# An antibody Fv against Thalassospira acetolactate synthase

The target is acetolactate synthase from Thalassospira, and the chain used here may represent only one domain of it. The site joins several loops and strand segments with the end of a helix.

Target sequence: MTDHAFAASTQDAHTPKSVYCFSVHAAAEPDVMPRVLELFAKRNLVPASWHSIVADGLRGYEELQIDIQVQQLETKVAEHIARCLRQIIHVNTVLTSEKGYSNSALSA

The binder is an antibody Fv, starting from these sequences: VH: EVQLVQSGAEVKKPGSSVKVSCKASGYTFNKYRLSWVRQAPGQGLEWMGEIVIADGEAYYAQKFQGRVTITADESTSTAYMELSSLRSEDTAVYYCARTMYKRPTFAYWGQGTLVTVSS VL: NFMLTQPHSVSESPGKTVTISCTRSSGNTGIKDVQWYQQRPGSAPTTVIYRADKRMSGVPDRFSGSIDSSSNSASLTISGLKTEDEADYYCQSVDFPDLNFVFGGGTKLTVL

The two are predicted to dock like this:
């Protein structure tokens, strides 16, 4: 515990931050992904992961599905981003979820 | 060219059923879905339901659930809409409409079928 | 489910610009994925705008569509109005996630 006290003092500052997942369901239009990325760029955020596919959605109607993870994000910032995503003209639904920090350890 | 040609006008009595046909040509019938939309005189458009031709599954607006049956016959490239327990307020022009490929947008419409319900 | 509200009628002179609104009732989802249909008297509808702002093939570029999220409304704008544009116009959207197709009440455009 002794040497851990010095290292631990620098790590306790951000206990309310988490990895957030955003599941975006949109019309399959070319302007969607740039608009989504702009929301993160404006906030100096780099998504830790980005996966997009064009696939069949509900009742077989085609959609663009984007799964995004952002590390070190406060809950109120994540909620604000979700609200902004929902306002994009071709975005139909946005679902959010919070991961525990240990579940976000993915190597590049 | 894509065409949707519907059966002719019908006059029905209250309590009876009507079955309207929609013959499709000019495209691969089972790659698309067809909807039925009606329009009462002087009124707007009202979606009734759709059928996914490839699997034969139909989906209905809540208002018509239990009274409408939508079917298709791939061998004749024909879709059908049957409306039962007719009332005078069912008097309308009934349209079939085909969506764009995998998009919820109607791209082609039939000419419409007038169904008149009167005693 | 939700409703789409349109003005009952609009009129304007040839050469001018008209805008037809389509407002979604309040609910869980804002207005999205709006289509616009034109119906001339005695004819079946035809599609002019899909996915809010995309023109169907063959539709003149004087027809345009837009969304205003702050007012929860879509708009169809027709510039350079011609007498052949006189028709009923319907907006349509889908209710996510149930995918029910909902039409607006329709707007009669008169070109004077």
């Amino acid at each position: 515990m002794t040497d851990h006290a010095f290292a631990a003092s620098t790590q306790d500052a951000h206990t309310p931050k988490s990895v957030y997942c955003f599941s975006v369901h949109a019309a399959a239009e070319p302007d969607v992904m740039p608009r989504v990325l702009e929301l993160f760029a404006k906030r100096n955020l780099v998504p830790a992961s980005w996966h997009s596919i064009v696939a069949d959605g509900l009742r077989g109607y085609e959609e663009l599905q984007i799964d995004i993870q952002v590390q070190q994000l406060e809950t109120k910032v994540a909620e604000h981003i979700a609200r902004c995503l929902r306002q994009i003209i071709h975005v139909n639904t946005v679902l959010t979820s919070e991961k525990g920090y240990s579940n976000s350890a993915l190597s590049a | 060219e894509v065409q949707l040609v519907q059966s002719g006008a019908e006059v029905k009595k209250p309590g009876s059923s009507v079955k309207v046909s929609c013959k499709a040509s000019g495209y691969t019938f089972n790659k698309y879905r067809l909807s039925w939309v009606r329009q009462a005189p002087g009124q707007g458009l009202e979606w009734m339901g759709e059928i996914v031709i490839a699997d034969g599954e139909a989906y209905y607006a809540q208002k018509f659930q239990g009274r409408v049956t939508i079917t298709a016959d791939e061998s004749t490239s024909t879709a059908y809409m049957e409306l039962s327990s007719l009332r005078s307020e069912d008097t309308a022009v009934y349209y079939c409409a085909r969506t764009m490929y995998k998009r919820p947008t109607f791209a082609y419409w039939g000419q419409g079928t007038l169904v008149t319900v009167s005693s | 489910n939700f409703m789409l509200t349109q003005p009952h009628s609009v009129s304007e002179s040839p050469g001018k610009t008209v805008t037809i609104s389509c407002t979604r009732s309040s609910g869980n989802t804002g207005i999205k994925d709006v289509q616009w249909y034109q119906q001339r008297p005695g004819s079946a509808p035809t599609t002019v705008i899909y996915r809010a702002d995309k023109r169907m093939s063959g539709v003149p570029d004087r027809f345009s569509g837009s969304i205003d999220s702050s007012s929860n409304s879509a708009s169809l704008t027709i510039s350079g109005l011609k007498t052949e544009d006189e028709a009923d116009y319907y907006c349509q959207s889908v209710d996510f996630p149930d995918l029910n197709f909902v039409f607006g009440g329709g707007t009669k455009l008169t070109v004077l």

No experiment stands behind the structures or binding outcomes described here; all are computed predictions. Binder residues are marked HC for heavy chain or LC for light chain and numbered sequentially along each, while unmarked residues belong to the target.

On one side of the site, the stretch from D56 to E62 presents R59 and Y61 to the heavy chain loops and LC L99. On the other, the light chain meets A27, E29 and the stretch from R86 to N92, where LC K32 hydrogen bonds to the backbone of R86, I88 and V91. Each variant is made from and compared with the baseline, the best design so far, and its edits carry forward only if it becomes the new baseline.

## Polar contacts at H90 and R59

The predicted binding change for LC T29V with LC D33T is negligible. In CDR-L1, LC V29 trades a marginal contact with N92 for one with Q87, and LC T33 hydrogen bonds to H90 where the aspartate only grazes N92. Elsewhere, HC R103 gains a salt bridge with E62 and LC K32 packs against N92, but CDR-L2 loses packing against A27, E29 and I89. These gains and losses may cancel.

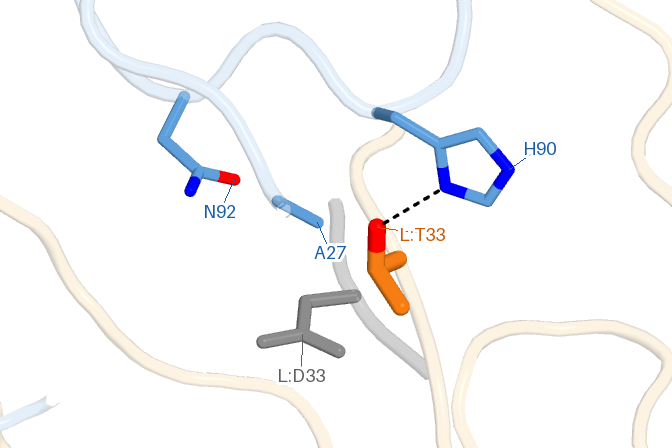
LC D33T is shown near A27, H90 and N92, with the old side chain gray, the new one orange and target residues blue. These views use one predicted model apiece and draw its polar contacts as dashes; the discussion ignores those that don't recur across predictions.

Should the binder carry HC E50D, its affinity is expected to hold steady. The CDR-H2 glutamate forms a salt bridge with R59 and both hydrogen bonds to and rests against Y61. Aspartate, one methylene shorter, hardly reaches either. The lost contacts do not explain the level outcome, although a nearby negative charge may be enough to complement R59.

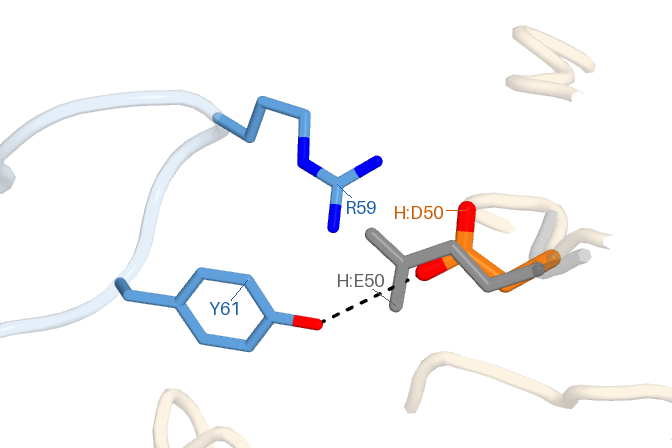
HC E50D is shown with target R59 and Y61.

## CDR-H3 and its neighbors around E29, Y61 and E62

For HC R103L, the prediction is enhanced binding, and this variant becomes the baseline. The arginine lies at the fringe of A28, E29 and Y61, while the leucine only brushes Y61. No new contact accounts for the gain. One possibility is that it helps to remove a charge that sits at the interface without a firm partner.

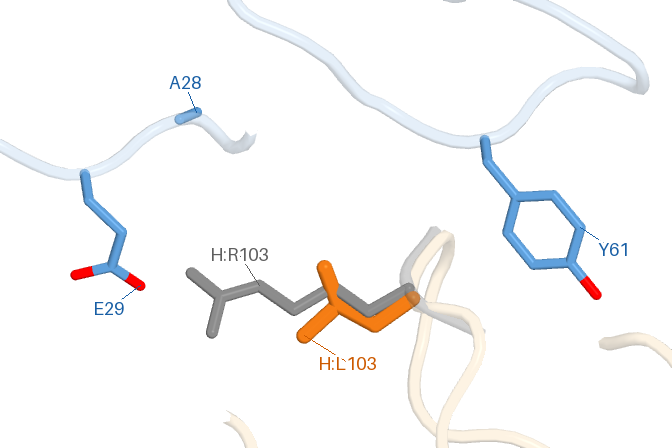
HC R103L is shown with target A28, E29 and Y61.

The computed change for HC K102L with LC R51A is a large decrease in binding, and no reliable bound arrangement emerges. In the baseline, HC K102 lies against D56 and E62, forming a salt bridge with D56 and a backbone hydrogen bond with E62. LC R51, in CDR-L2, covers A27 and pairs with E29. Stripping positive partners from both acidic patches is a plausible cause, but the share of each edit is unknown.

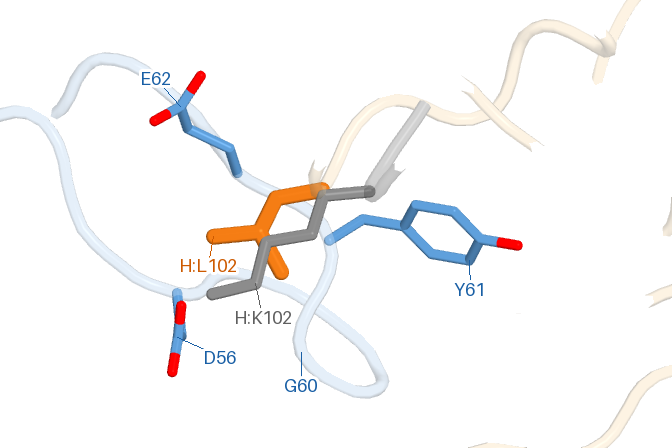
HC K102L is shown with target D56, G60, Y61 and E62.

If the binder carries HC T99S and HC P104L, its modelled affinity stays about the same. Leucine takes over the proline's packing against Y61, while serine gives up the threonine's faint touch on that ring. HC V52 gains contact with R59 and LC F96 with Y61, which may offset HC R33 losing its hold on both and HC E50 losing its hydrogen bond to Y61.

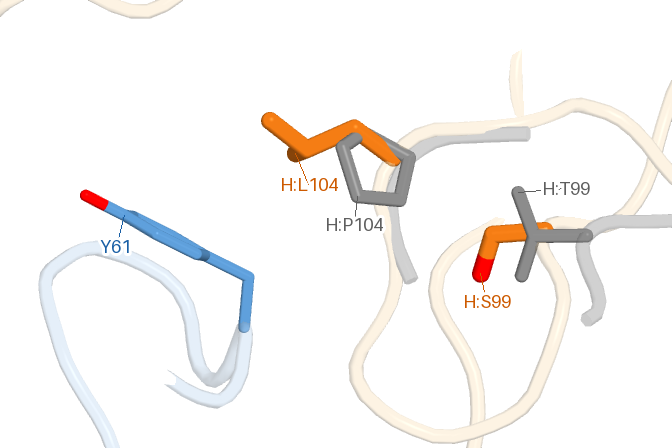
HC P104L and HC T99S are shown with target Y61.

## The light chain rim at Q87 and I89

With LC N28D and LC A52N, the predicted call is stronger binding, and both edits enter the baseline. LC D28 skims Q87 just as the asparagine does, and LC N52 comes lightly against I89 and H90, where the baseline's alanine has no stable contact. Such faint contacts explain little. The added charge or the larger polar side chain could help, and the pair does not separate them.

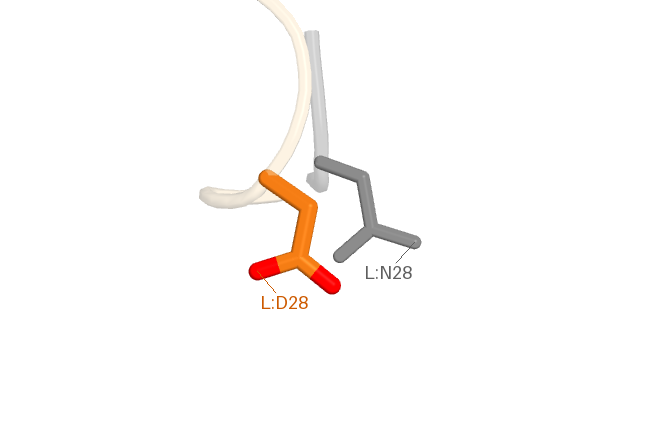
LC N28D is shown with no target residue close enough to draw.

## Around R59 and Y61, with partners on the light chain

The predicted effect of HC E50R with LC D33P is a steep drop in binding, leaving the Fv without a dependable placement. The baseline has HC E50 paired with R59, and its LC D33 now packs against and hydrogen bonds to H90. Arginine would bring a like charge toward R59, while proline would remove the polar side chain and constrain CDR-L1. Either could be responsible.

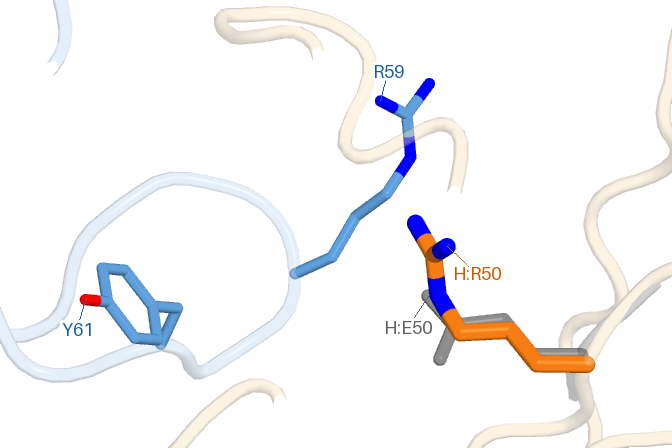
HC E50R is shown with target R59 and Y61.

Should the binder carry HC Y59N and HC T99N, its affinity is expected to fall. HC N59 still packs against target R59, and HC N99 stays marginal to Y61. Nearby, HC E50 loses packing against R59, and HC R33 leaves G60, hydrogen bonds to Y61 and approaches the like charge of R59. That repulsion, or the loss of a broad aromatic face beside R59, may account for the decline.

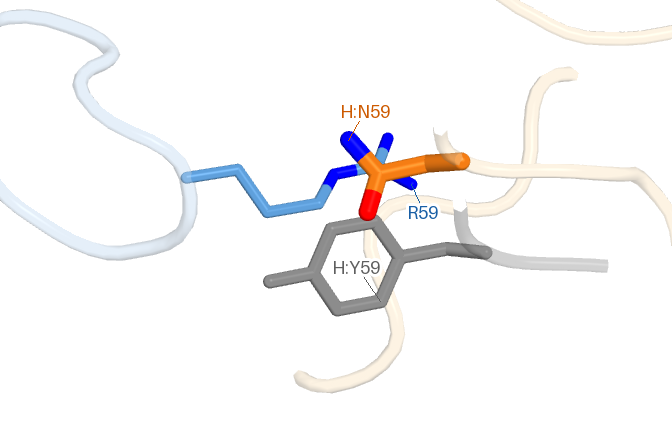
HC Y59N is shown with target R59.

For HC R33N with LC R51Y, the prediction is improved binding, and the pair is carried into the baseline. In CDR-H1, asparagine keeps the arginine's hydrogen bond to the R59 backbone and its packing against Y61, gives up G60 and adds a hydrogen bond to Y61. LC Y51 retains A27 but loses contact with H90 and E29, including the salt bridge.

New packing also appears between HC V52 and R59, HC T99 and Y61, and LC K32 and V91. A compact neutral amide plausibly suits the neighborhood of R59 better than another positive charge, although this variant cannot assign the gain to one edit.

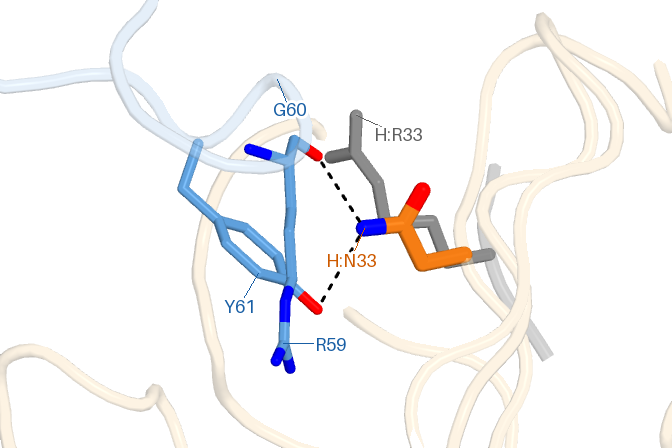
HC R33N is shown with target R59, G60 and Y61.

## CDR-L3 at N92, and positions bordering the site

The modelled binding change for HC N33Y with LC F96D is a large decrease, with no trustworthy structure for the complex. Tyrosine may be too bulky for the place where HC N33 bonds to R59 and Y61. In CDR-L3, aspartate replaces a ring resting on N92 with a small charged group that is costly to shield from water. Either edit or both could be at fault.

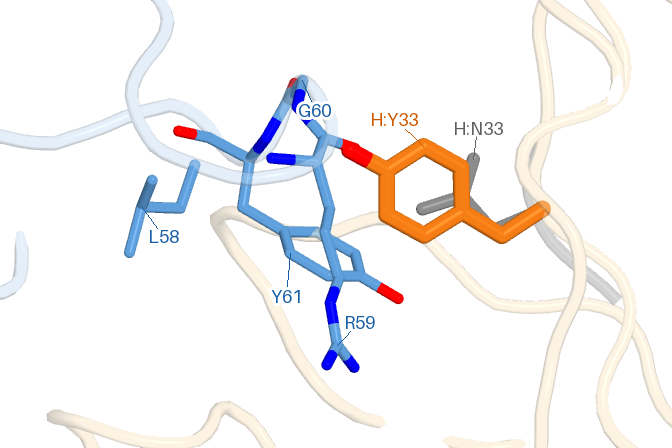
HC N33Y is laid onto the baseline's pose beside target L58, R59, G60 and Y61.

If the binder carries LC I31L and LC F96L, its predicted affinity falls. LC L96 still meets N92, but LC L31 loses the isoleucine's slight contact with I89. Along CDR-L1, LC D28 loses its backbone hydrogen bond to Q87, and LC K32 loses its bond to I88 and its packing against V91. Altered seating of that loop or the missing aromatic surface at N92 may contribute.

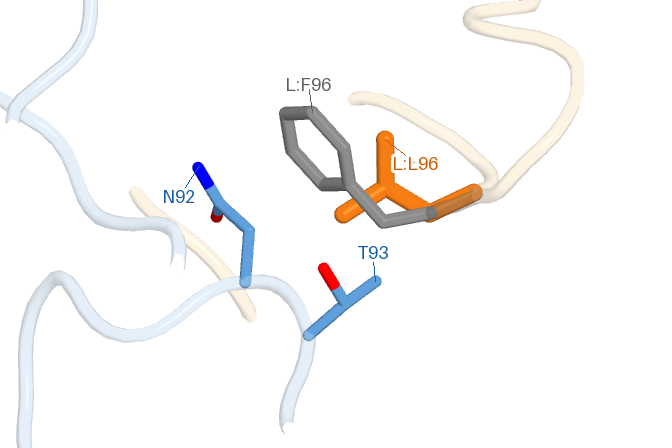
LC F96L is shown with target N92 and T93.

Turning to LC D53N, the predicted call is no real effect on binding. Neither aspartate nor asparagine at this CDR-L2 position makes lasting contact with the target, so its charge appears to matter little.

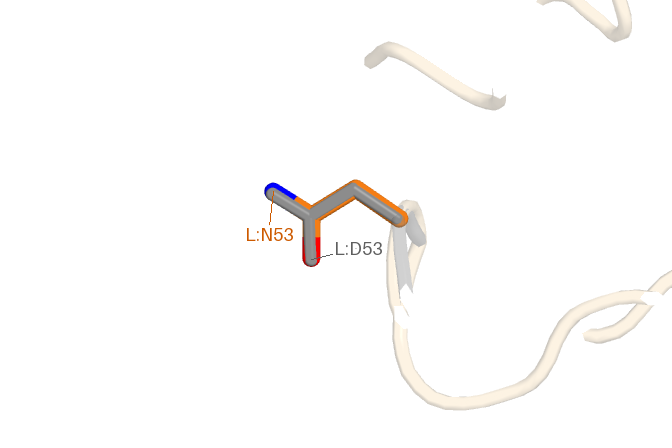
LC D53N is shown with no target residue within drawing range.

The computed binding change for HC L34I with LC D98T is essentially none. HC position 34 stays out of steady contact with either side chain. LC position 98 hydrogen bonds to R59 through its backbone, which threonine supplies as well as aspartate, and that probably explains the tolerance.

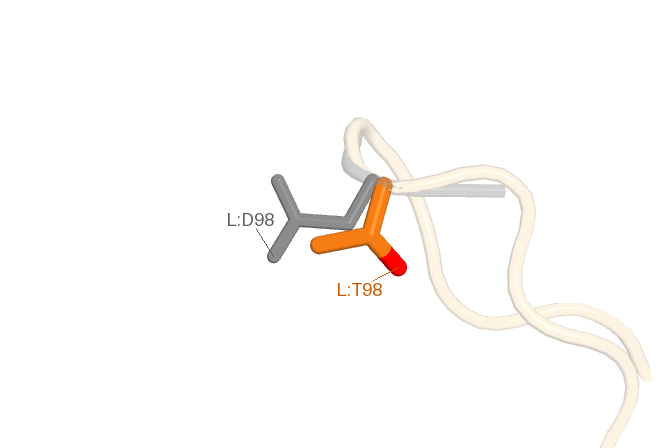
LC D98T is shown with no target residue near enough to include.

## CDR-L1 and its neighbors at E29, Q87 and H90

Should the binder carry HC N33I and LC D33S, its affinity is predicted to weaken. Isoleucine keeps the packing against Y61 but cannot make the amide's hydrogen bonds to Y61 and the R59 backbone. Serine keeps the hydrogen bond to H90 but loses the aspartate's packing there. HC T99 also slips from Y61, and framework residue LC S69 from I89. Both sides of the interface lose contacts, so the cost may be shared.

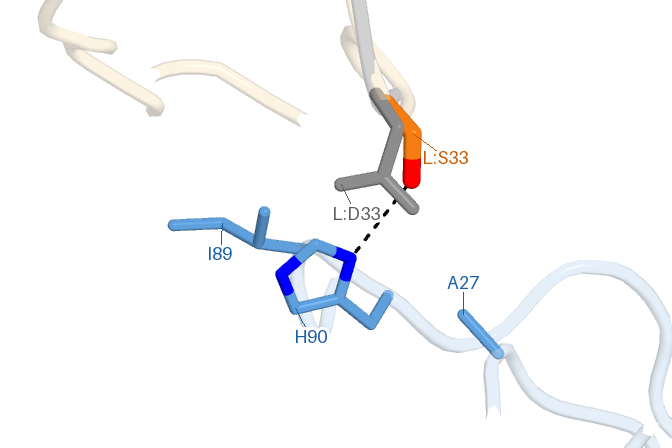
LC D33S is shown with target A27, I89 and H90.

For LC T29G with LC Y51R, the prediction is unchanged binding. Glycine reduces the threonine's packing against R86 to glancing contacts with R86 and Q87. Arginine keeps A27 and restores the salt bridge with E29, while LC D33 loses packing against H90. The effects may balance, or both positions may be tolerant. The result hints that the earlier paired gain owes more to HC R33N, though the glycine edit leaves this uncertain.

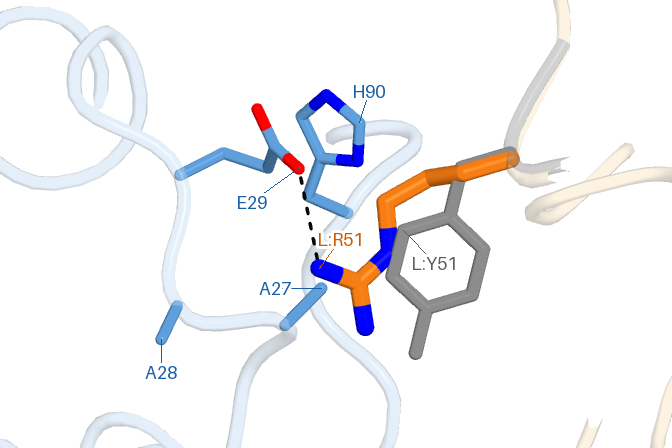
LC Y51R is shown with target A27, A28, E29 and H90.

The predicted binding change for LC G30R is negligible. Glycine bonds to Q87 through its backbone, whereas arginine both hydrogen bonds to Q87 and lies against it. Meanwhile LC D28 loses its bond to Q87, and LC K32 its bonds to the R86 and I88 backbone. The long side chain seems to gain about as much as its neighbors give up.

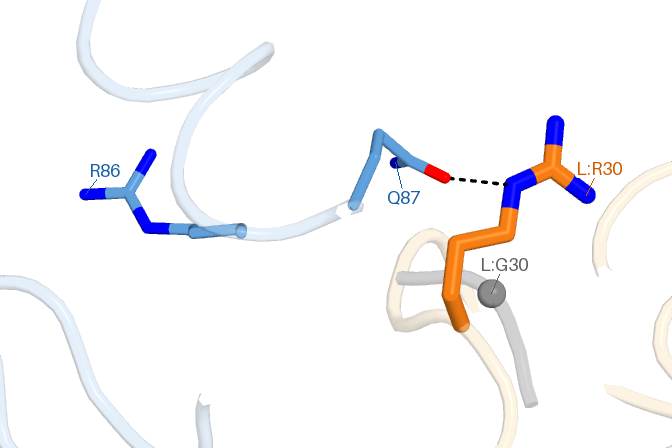
LC G30R is shown with target R86 and Q87.

If the binder carries LC D33K, its modelled affinity falls. Lysine preserves the aspartate's hydrogen bond and packing at H90 and even reaches E29 to form a salt bridge, but LC Y51 loses A27 and LC S69 loses I89. The longer, oppositely charged side chain may disturb its surroundings by more than the new ion pair repays.

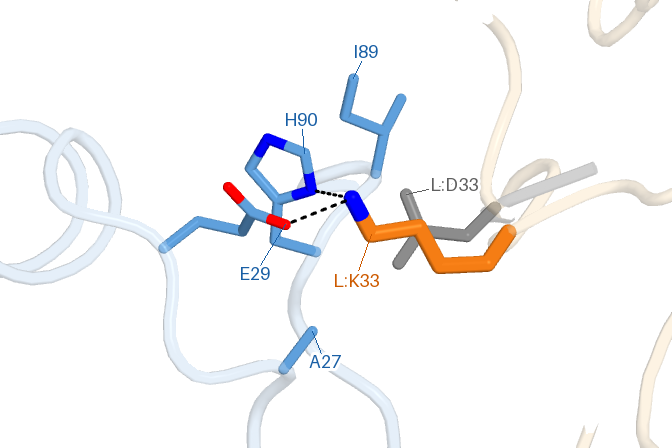
LC D33K is shown with target A27, E29, I89 and H90.

## The interface as a whole

The best design carries HC R33N, HC R103L, LC N28D, LC R51Y and LC A52N, and is predicted to bind far better than the start.

Its sequences are: VH: EVQLVQSGAEVKKPGSSVKVSCKASGYTFNKYNLSWVRQAPGQGLEWMGEIVIADGEAYYAQKFQGRVTITADESTSTAYMELSSLRSEDTAVYYCARTMYKLPTFAYWGQGTLVTVSS VL: NFMLTQPHSVSESPGKTVTISCTRSSGDTGIKDVQWYQQRPGSAPTTVIYYNDKRMSGVPDRFSGSIDSSSNSASLTISGLKTEDEADYYCQSVDFPDLNFVFGGGTKLTVL

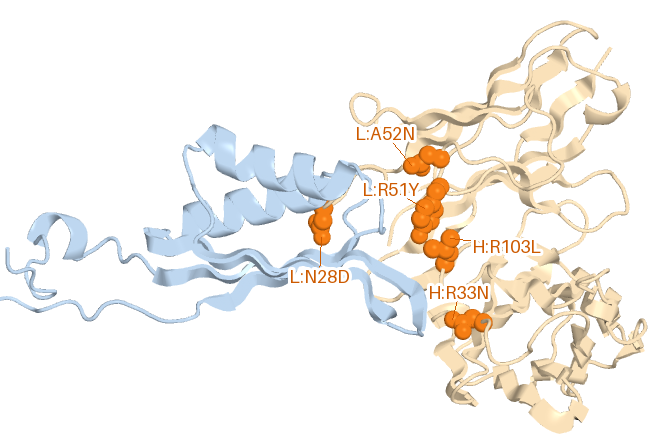
The whole final complex shows the target in pale blue and the binder in pale orange, with side chains that differ from the start as orange spheres.

The predictions favor a binder that surrounds R59 and Y61. That means a small neutral hydrogen bonding side chain at HC 33, an acid of either length at HC 50, tyrosine retained at HC 59, and nonpolar packing from HC 104 and LC L99. Beside them, leucine is preferred to arginine at HC 103, and HC K102 supplies the positive partner for D56.

Across the site, the favored design has LC K32 bonding to the target backbone, LC D33 against H90, an aromatic LC F96 on N92, and framework residues LC I67 and LC S69 on I89. LC D28 and LC N52 are supported as a pair, and LC 51 appears to accept tyrosine or arginine over A27.

The predictions disfavor lysine at LC 33 despite its added salt bridge. On the less certain evidence of paired edits, they also argue against a positive charge at HC 50, bulky or nonpolar replacements for HC N33, proline at LC 33, losing the rings at HC 59 or LC 96, and removing HC K102 together with the large side chain at LC 51.